User: The target is N-(5'-phosphoribosyl)anthranilate isomerase from Pseudooctadecabacter.
Target sequence: MTYQITAPRTRVHGNMWLHQIFQCRAAETGGIIKRQLHDVEKEVGLGVLIHEVKRRNFRLLRTNAHVIIICDPGPIRVLV
Starting nanobody, numbered sequentially along the chain: EVQLVESGGGLVQAGGSLRLSCVASGITLDTYLAAWYRQPPGNERDWVATIRPSGTDYADSVKGRFTVSRDNAKNTLYLQMNSLEPEDTATYYCWDNKHQIWGQGTLVTVSS

Folding the sequences together gives this model.
């Protein structure tokens, strides 16, 4: 869920922020993207991020403070 | 028009082989990361194999039986499927990571 603030003229939030985190070499090459959980919740909410990560065939991990987006297909194997 | 087109599917008996092709048009296939997925009837789409310059990776269920490869000059991704089992029955899709696009799929049916 996103919204725009338009009076007075302001930046578009939510969708712009979400799009921008995927405009990187990591998303293109199968790397890893890390963001603060606080920023995710502030800009778009975790549910919106989950939906977008699934749409891209990426995976999402979460710690207490961060989200980690795995842009590489295939299984994640926890070794420790 | 930008598209990926899979072909080579069909009906085959268990133990048989098929080679699938995925030809890209309107784009150059991602030379870093490309993949095959499959969707068994009535189920979600599952990852099958990935190819990148550093090598290939396979789902445990197909390891040793399937080989992914590509021919960049022909803009084509391949999946060689050997020792096919009924559980391999699915629609197979190629996926291009850079452009975030799927092919239309090619059906593989493995009869016992």
């Amino acid at each position: 869920m996103t919204y725009q603030i338009t009076a007075p003229r302001t930046r578009v939030h939510g969708n712009m922020w979400l799009h921008q985190i995927f405009q990187c070499r990591a998303a293109e090459t199968g790397g890893i993207i890390k963001r603060q959980l606080h920023d995710v919740e502030k800009e778009v909410g975790l549910g919106v991020l989950i939906h977008e990560v699934k749409r891209r065939n990426f995976r999402l991990l979460r710690t207490n403070a961060h989200v980690i987006i795995i842009c590489d297909p295939g299984p994640i194997r926890v070794l420790v | 028009e930008v598209q990926l087109v899979e072909s080579g599917g069909g009906l085959v008996q268990a133990g048989g082989s098929l080679r699938l092709s995925c030809v890209a048009s309107g784009i150059t296939l991602d030379t870093y990361l490309a993949a095959w997925y499959r969707q068994p009837p009535g189920n979600e789409r599952d990852w099958v194999a990935t190819i990148r310059p550093s090598g290939t990776d396979y789902a445990d269920s197909v390891k040793g039986r399937f080989t992914v490869s590509r021919d960049n000059a022909k803009n084509t991704l391949y999946l060689q499927m050997n020792s096919l089992e009924p559980e391999d029955t699915a629609t197979y899709y190629c996926w291009d990571n850079k452009h975030q696009i799927w092919g239309q799929g090619t059906l593989v049916t493995v009869s016992s």
Every verdict on binding here rests on computed interface scores and modelled structures, not on laboratory measurements.
The first mutant carries D30N/N97F. What do those two residues do beforehand, and how does the change fare?

Model: D30, in CDR1, only grazes the target's E28, another acidic residue. N97, in CDR3, uses its side chain to hydrogen-bond to the backbone of the target's A27 and E28. The double substitution is predicted to be helpful, so D30N/N97F becomes the incumbent. F97 now lies against N57, F58 and P73 of the target, while N30 makes no lasting contact. Nearby, the binder's L33 gains a backbone-to-backbone hydrogen bond with E28. A likely reason is that an aromatic ring suits the nonpolar surface of F58 and P73 better than a polar asparagine does. Removing a negative charge near E28 may also help, and the pair can't be separated.

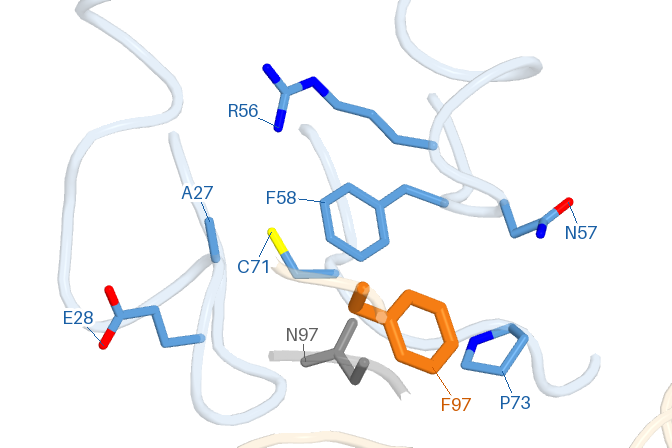
N97F in close-up, with the old side chain in gray, the new one in orange and target residues A27, E28, R56, N57, F58, C71 and P73 in blue. These views use one predicted model apiece and draw its polar contacts as dashes; the text goes by what most predictions agree on, which may be fewer bonds.

User: On that incumbent, take Y32N/F97Y. One is in CDR1, the other in CDR3. What happens?

Model: Y32 has only a marginal contact with the target's E28, and F97 rests on N57, F58 and P73. This mutant is predicted to be harmful, and the incumbent stays. N32 does settle against E28, and Y97 reaches A27, E28, R56 and F58, with a hydrogen bond to R56. However, Y97 gives up P73, and the binder's K98 loses its salt bridge with E28. That lost charge pairing may outweigh the new contacts, though which substitution causes it is unclear.

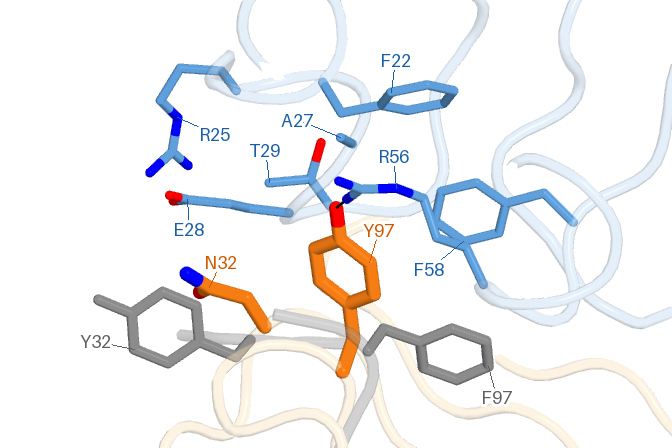
F97Y and Y32N in close-up, with target residues F22, R25, A27, E28, T29, R56 and F58.

User: Now T31K/K98R. Both new residues are positively charged. Does either matter?

Model: T31, in CDR1, has no lasting contact with the target. K98, in CDR3, lies against E28 and forms a salt bridge with it. The pair is predicted to be helpful, and T31K/K98R joins the incumbent. R98 keeps the salt bridge, while K31 still touches nothing steadily. N30 now hydrogen-bonds through its side chain to the backbone of E28 and sits against that residue, although the binder's Q100 loses a hydrogen bond to R55. The firmer hold on E28 is a plausible reason, but neither substitution can claim it alone.

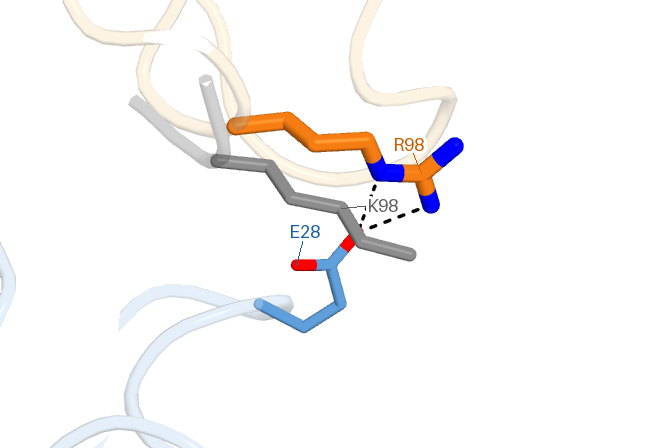
K98R in close-up, with target residue E28.

User: With N30 now engaged, what does N30L/P53Y do?

Model: N30 holds E28 by the hydrogen bond and the contact just described. P53, in CDR2, merely brushes T29 of the target. The mutant is predicted to be harmful, so the incumbent is unchanged. Neither L30 nor Y53 finds a steady partner, and Y32 loses its contact with T29, even though Q100 regains its hydrogen bond to R55. Leucine's side chain cannot hydrogen-bond, which probably accounts for part of the loss.

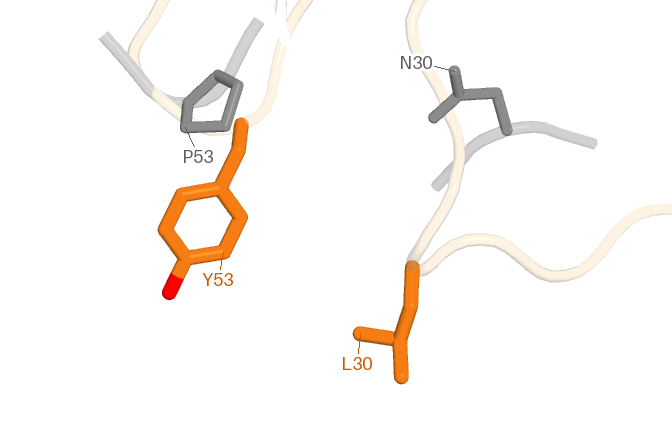
N30L and P53Y in close-up, with the old binder laid onto the new pose and no target residue close enough to be drawn.

User: Next is L33I/F97P, two nonpolar residues replaced by two others. Is that a neutral trade?

Model: L33, in CDR1, lies against the target's T29, G30 and F58, and F97 covers F58 and P73. The trade is predicted to be harmful, and the incumbent remains. I33 keeps T29 and G30 but swaps F58 for P73. P97 touches E28 and F58, leaving P73. Elsewhere, Y37 gains a hydrogen bond to N57, while N30 no longer rests against E28 and W95 leaves R56. Proline is smaller than phenylalanine and has no aromatic ring, so it may cover this nonpolar patch less well.

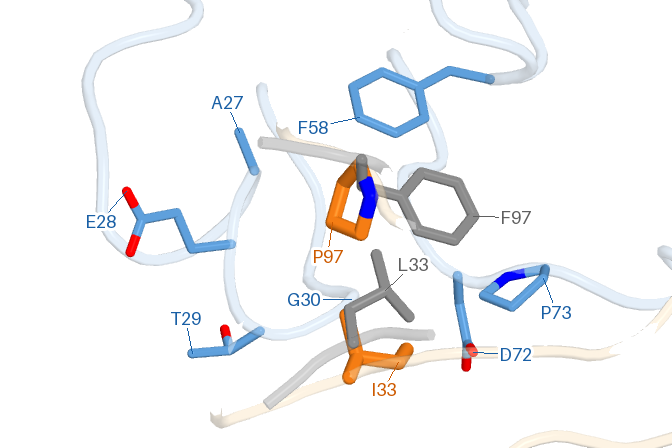
L33I and F97P in close-up, with target residues A27, E28, T29, G30, F58, D72 and P73.

User: What about N30S/F97N, which puts the starting asparagine back at 97?

Model: N30 grips E28 with its hydrogen bond, and F97 sits on F58 and P73. This mutant is predicted to be harmful, and it is not carried forward. S30 has only a fleeting contact with E28. N97 recovers a side-chain hydrogen bond to the backbone of A27 and still touches F58, but not P73. L33 also drops T29 and G30. The shorter serine and the polar asparagine probably both give up useful contact, though their shares are unknown.

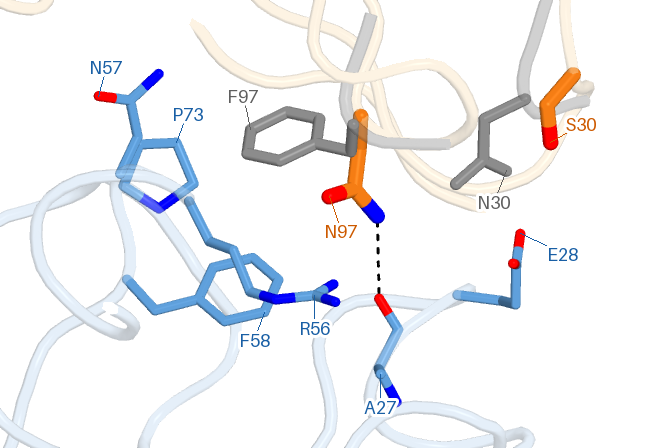
F97N and N30S in close-up, with target residues A27, E28, R56, N57, F58 and P73.

User: Consider R52H/F97I, with R52 in CDR2.

Model: R52 forms a salt bridge with the target's D72, while F97 covers F58 and P73. The combination is predicted to be very harmful, leaving the incumbent in place. H52 only skims T29. I97 touches A27, E28 and F58 but not P73, and both N30 and Y32 lose their contacts with E28 and T29. Histidine is mostly uncharged at neutral pH, so losing the charge pair with D72 is a likely contributor alongside the lost aromatic ring.

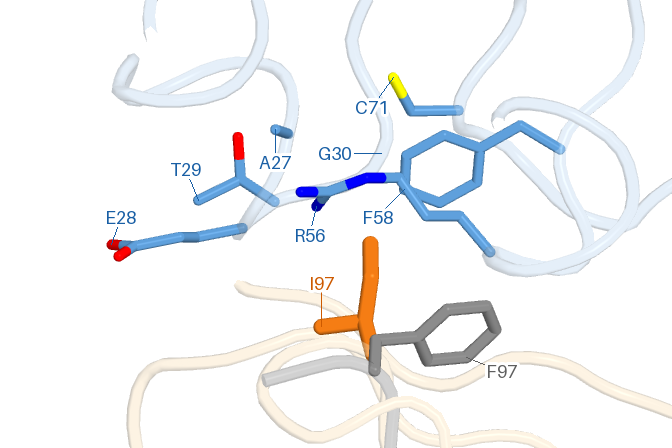
F97I in close-up, with target residues A27, E28, T29, G30, R56, F58 and C71.

User: Now N30D/F97N, which restores the starting residue at both positions while keeping the other changes.

Model: The residues being replaced are N30, hydrogen-bonded to the backbone of E28, and F97, lying on F58 and P73. The reversal is predicted to be harmful, and the incumbent holds. D30 has no steady contact. N97 hydrogen-bonds to the backbone of A27 and touches F58. L33 picks up P73 but leaves T29 and G30. An acidic side chain is a poor match for acidic E28, which may explain the empty position 30.

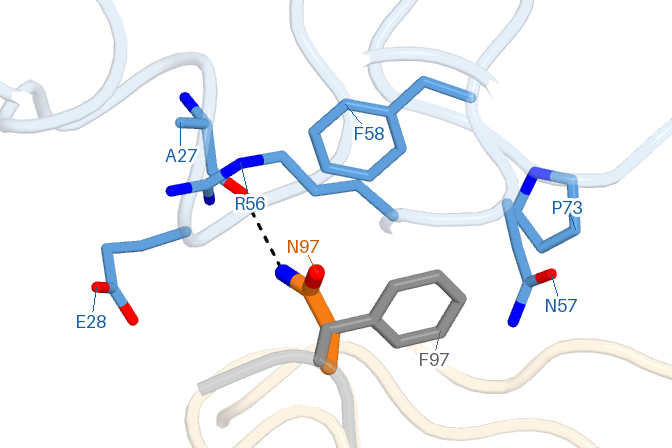
F97N in close-up, with target residues A27, E28, R56, N57, F58 and P73.

User: And R52N/W95Q?

Model: R52 pairs with D72, and W95, in CDR3, rests against the target's R56 and N57. This one is predicted to be very harmful, so nothing changes in the incumbent. N52 makes only faint contact with T29, G30 and D72, and Q95 hydrogen-bonds to N57 but no longer covers R56. The binder's D57 gains a salt bridge with R77, yet N30 and Y32 lose their holds on E28 and T29. Neutral asparagine cannot replace arginine's charge opposite D72, and glutamine lacks tryptophan's broad aromatic surface. Either could be behind the drop.

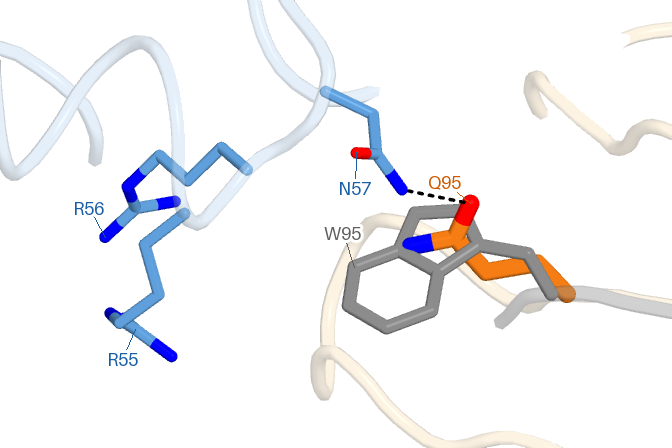
W95Q in close-up, with target residues R55, R56 and N57.

User: How does N30D/P53G do, with F97 left alone?

Model: N30 has its usual hold on E28, and P53 has a slight contact with T29. The mutant is predicted to be harmful, and the incumbent stays. Neither D30 nor G53 makes a steady contact. Q100 gains a hydrogen bond to R55, but Y32 and L33 both leave T29. Like charge between D30 and E28 is again a reasonable suspect, with glycine's missing side chain as a second.

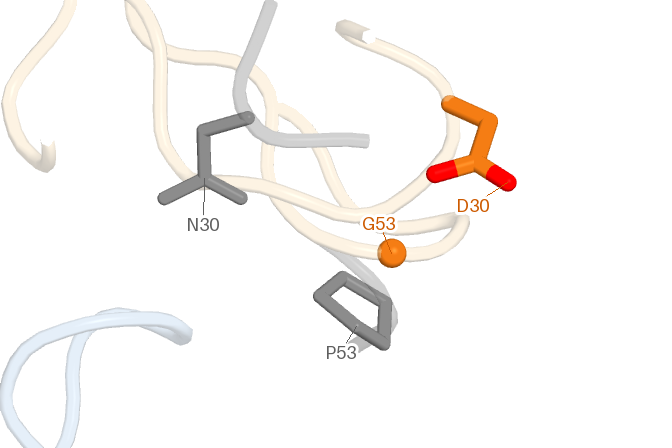
N30D and P53G in close-up, with the old binder laid onto the new pose and no target residue close enough to be drawn.

User: Y32N returns, this time as Y32N/A35F. A35 is also in CDR1.

Model: Y32 now lies against E28 and T29, and A35 just reaches P73. The pair is predicted to be very harmful, and the incumbent is kept. The model gives no trustworthy placement, so there are no new contacts to read. Phenylalanine is much larger than alanine and may not fit at 35, but that is only an inference.

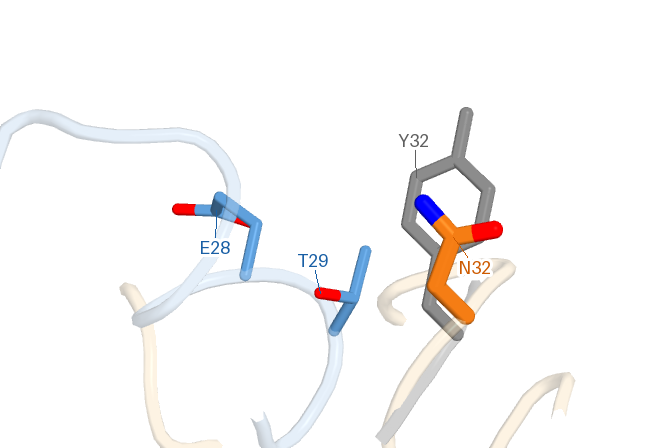
Y32N in close-up, with target residues E28 and T29.

User: Then Y32I/L33P, side by side in CDR1?

Model: Y32 touches E28 and T29, while L33 touches T29, G30 and F58. The double change is predicted to be very harmful, so the incumbent stands. Again the modelled complex is too uncertain to supply contacts. Proline restricts the backbone, which could disturb the loop, and isoleucine lacks tyrosine's aromatic ring.

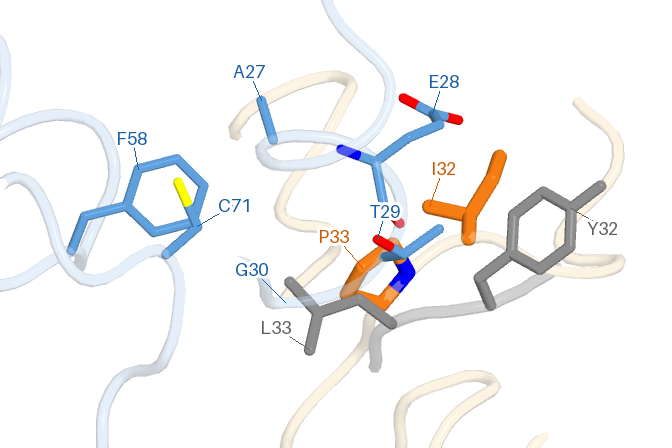
L33P and Y32I in close-up, with the variant laid onto the earlier design's pose and target residues A27, E28, T29, G30, F58 and C71.

User: N30K/A35Y places a positive charge near E28. Does that rescue position 30?

Model: N30 hydrogen-bonds to the backbone of E28, and A35 makes slight contact with P73. The mutant is predicted to be very harmful, and it is set aside. No reliable pose emerges, so K30's fate is unknown. Charge alone would seem favorable there, so the bulk of tyrosine at 35 is the likelier problem, though this is unproven.

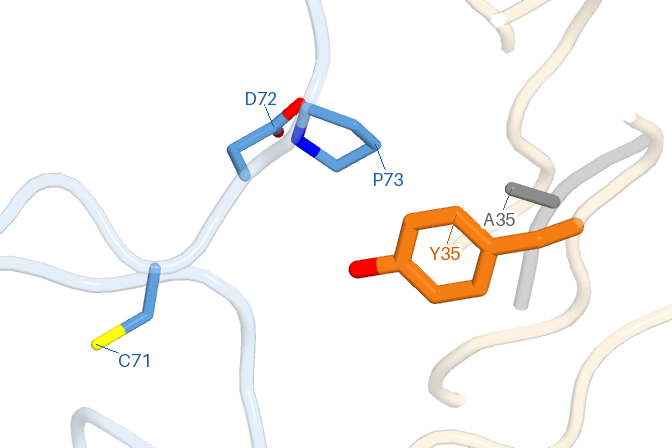
A35Y in close-up, with target residues C71, D72 and P73.

User: Next, L29V/Q100L, one in CDR1 and one in CDR3.

Model: L29 has no steady contact with the target, and Q100 lies against R55 and R56. The pair is predicted to be helpful, and L29V/Q100L enters the incumbent. V29 still touches nothing steadily, and L100 keeps R56 but not R55. With fewer contacts at 100, the contacts don't explain the gain.

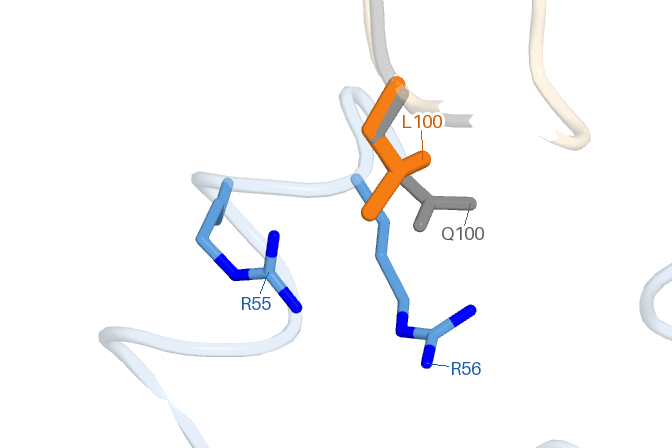
Q100L in close-up, with target residues R55 and R56.

User: What follows from R98K/L100N on this new incumbent?

Model: R98 now has only a light contact with E28, and L100 rests against R56. The mutant is predicted to be very harmful, and the incumbent is unchanged. No dependable pose is available. Lysine keeps the positive charge, so charge loss at 98 is not the answer. Asparagine's polarity at 100 may matter, but the contacts cannot settle it.

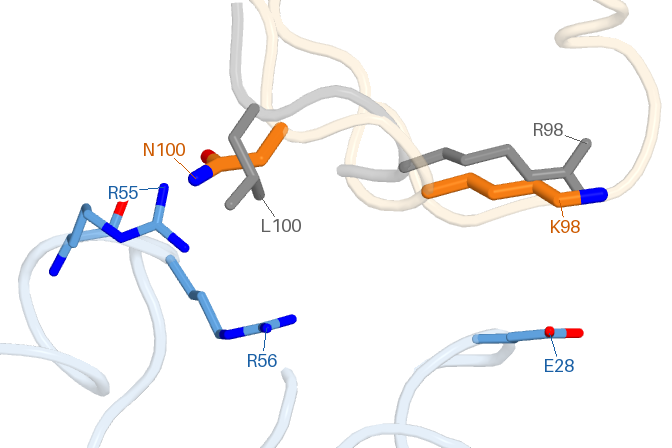
L100N and R98K in close-up, with target residues E28, R55 and R56.

User: And F97Y/L100Y, two tyrosines in CDR3?

Model: F97 covers F58 and P73, and L100 sits against R56. The mutant is predicted to be harmful, so the incumbent stays. Y97 touches N57, F58 and P73, while Y100 hydrogen-bonds to R56 and lies against R56 and F58. P53 loses T29, but the local contacts otherwise grow, so they don't explain the decline.

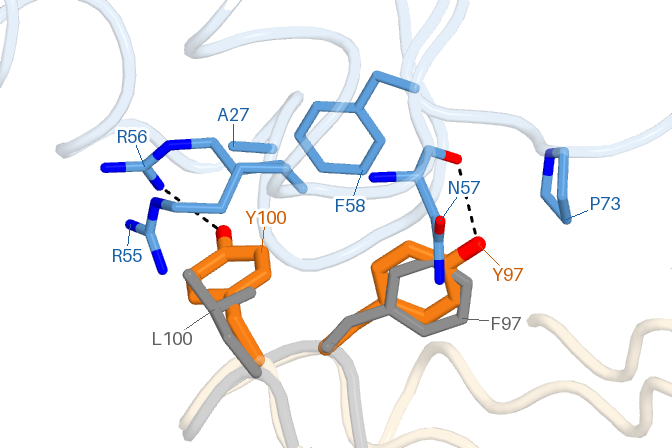
F97Y and L100Y in close-up, with target residues A27, R55, R56, N57, F58 and P73.

User: Which design finishes best?

Model: It is the incumbent carrying L29V/D30N/T31K/N97F/K98R/Q100L, predicted to be far better than the start.
Final nanobody: EVQLVESGGGLVQAGGSLRLSCVASGITVNKYLAAWYRQPPGNERDWVATIRPSGTDYADSVKGRFTVSRDNAKNTLYLQMNSLEPEDTATYYCWDFRHLIWGQGTLVTVSS

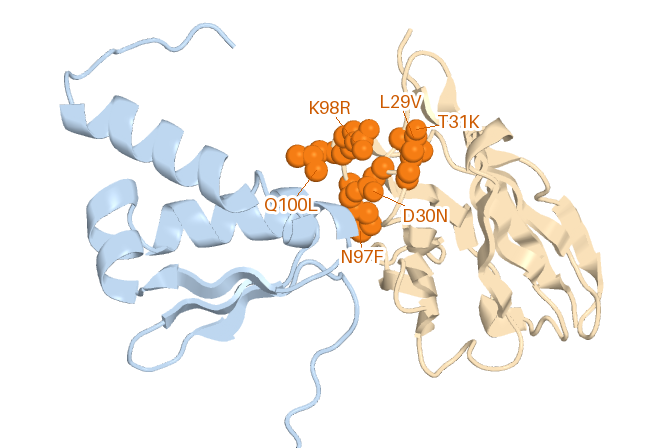
The whole final complex, with the target in pale blue, the binder in pale orange and the side chains that differ from the start as orange spheres.

User: So what does this target want from a binder?

Model: The predictions favor a nonpolar, aromatic center with well-placed charges around it. At 97, phenylalanine against F58 and P73 is preferred; tyrosine, proline, asparagine and isoleucine all fare worse, though always alongside another substitution. W95 covers R56 and N57, and L100 adds nonpolar contact with R56.

At 52, the predictions favor arginine paired with D72: both mutants without it fall far behind, again with a partner change. D60 pairs with R77, while W47 lies along P73, G74 and P75 and W102 meets N57; these three are never varied, so their importance is inferred from contacts alone.

In CDR1, asparagine at 30 suits the backbone of E28 better than leucine, serine or aspartate in the pairs tried. Y32 and L33 support it beside T29 and G30. A positive residue at 98 is reasonable near E28, though its contact is weak in the final model.

What to avoid, on these predictions, is acid at 30 facing E28, loss of the positive charge at 52, polar replacements at 97, and probably large aromatics at 35. More contacts do not guarantee a better prediction, as the paired tyrosines show.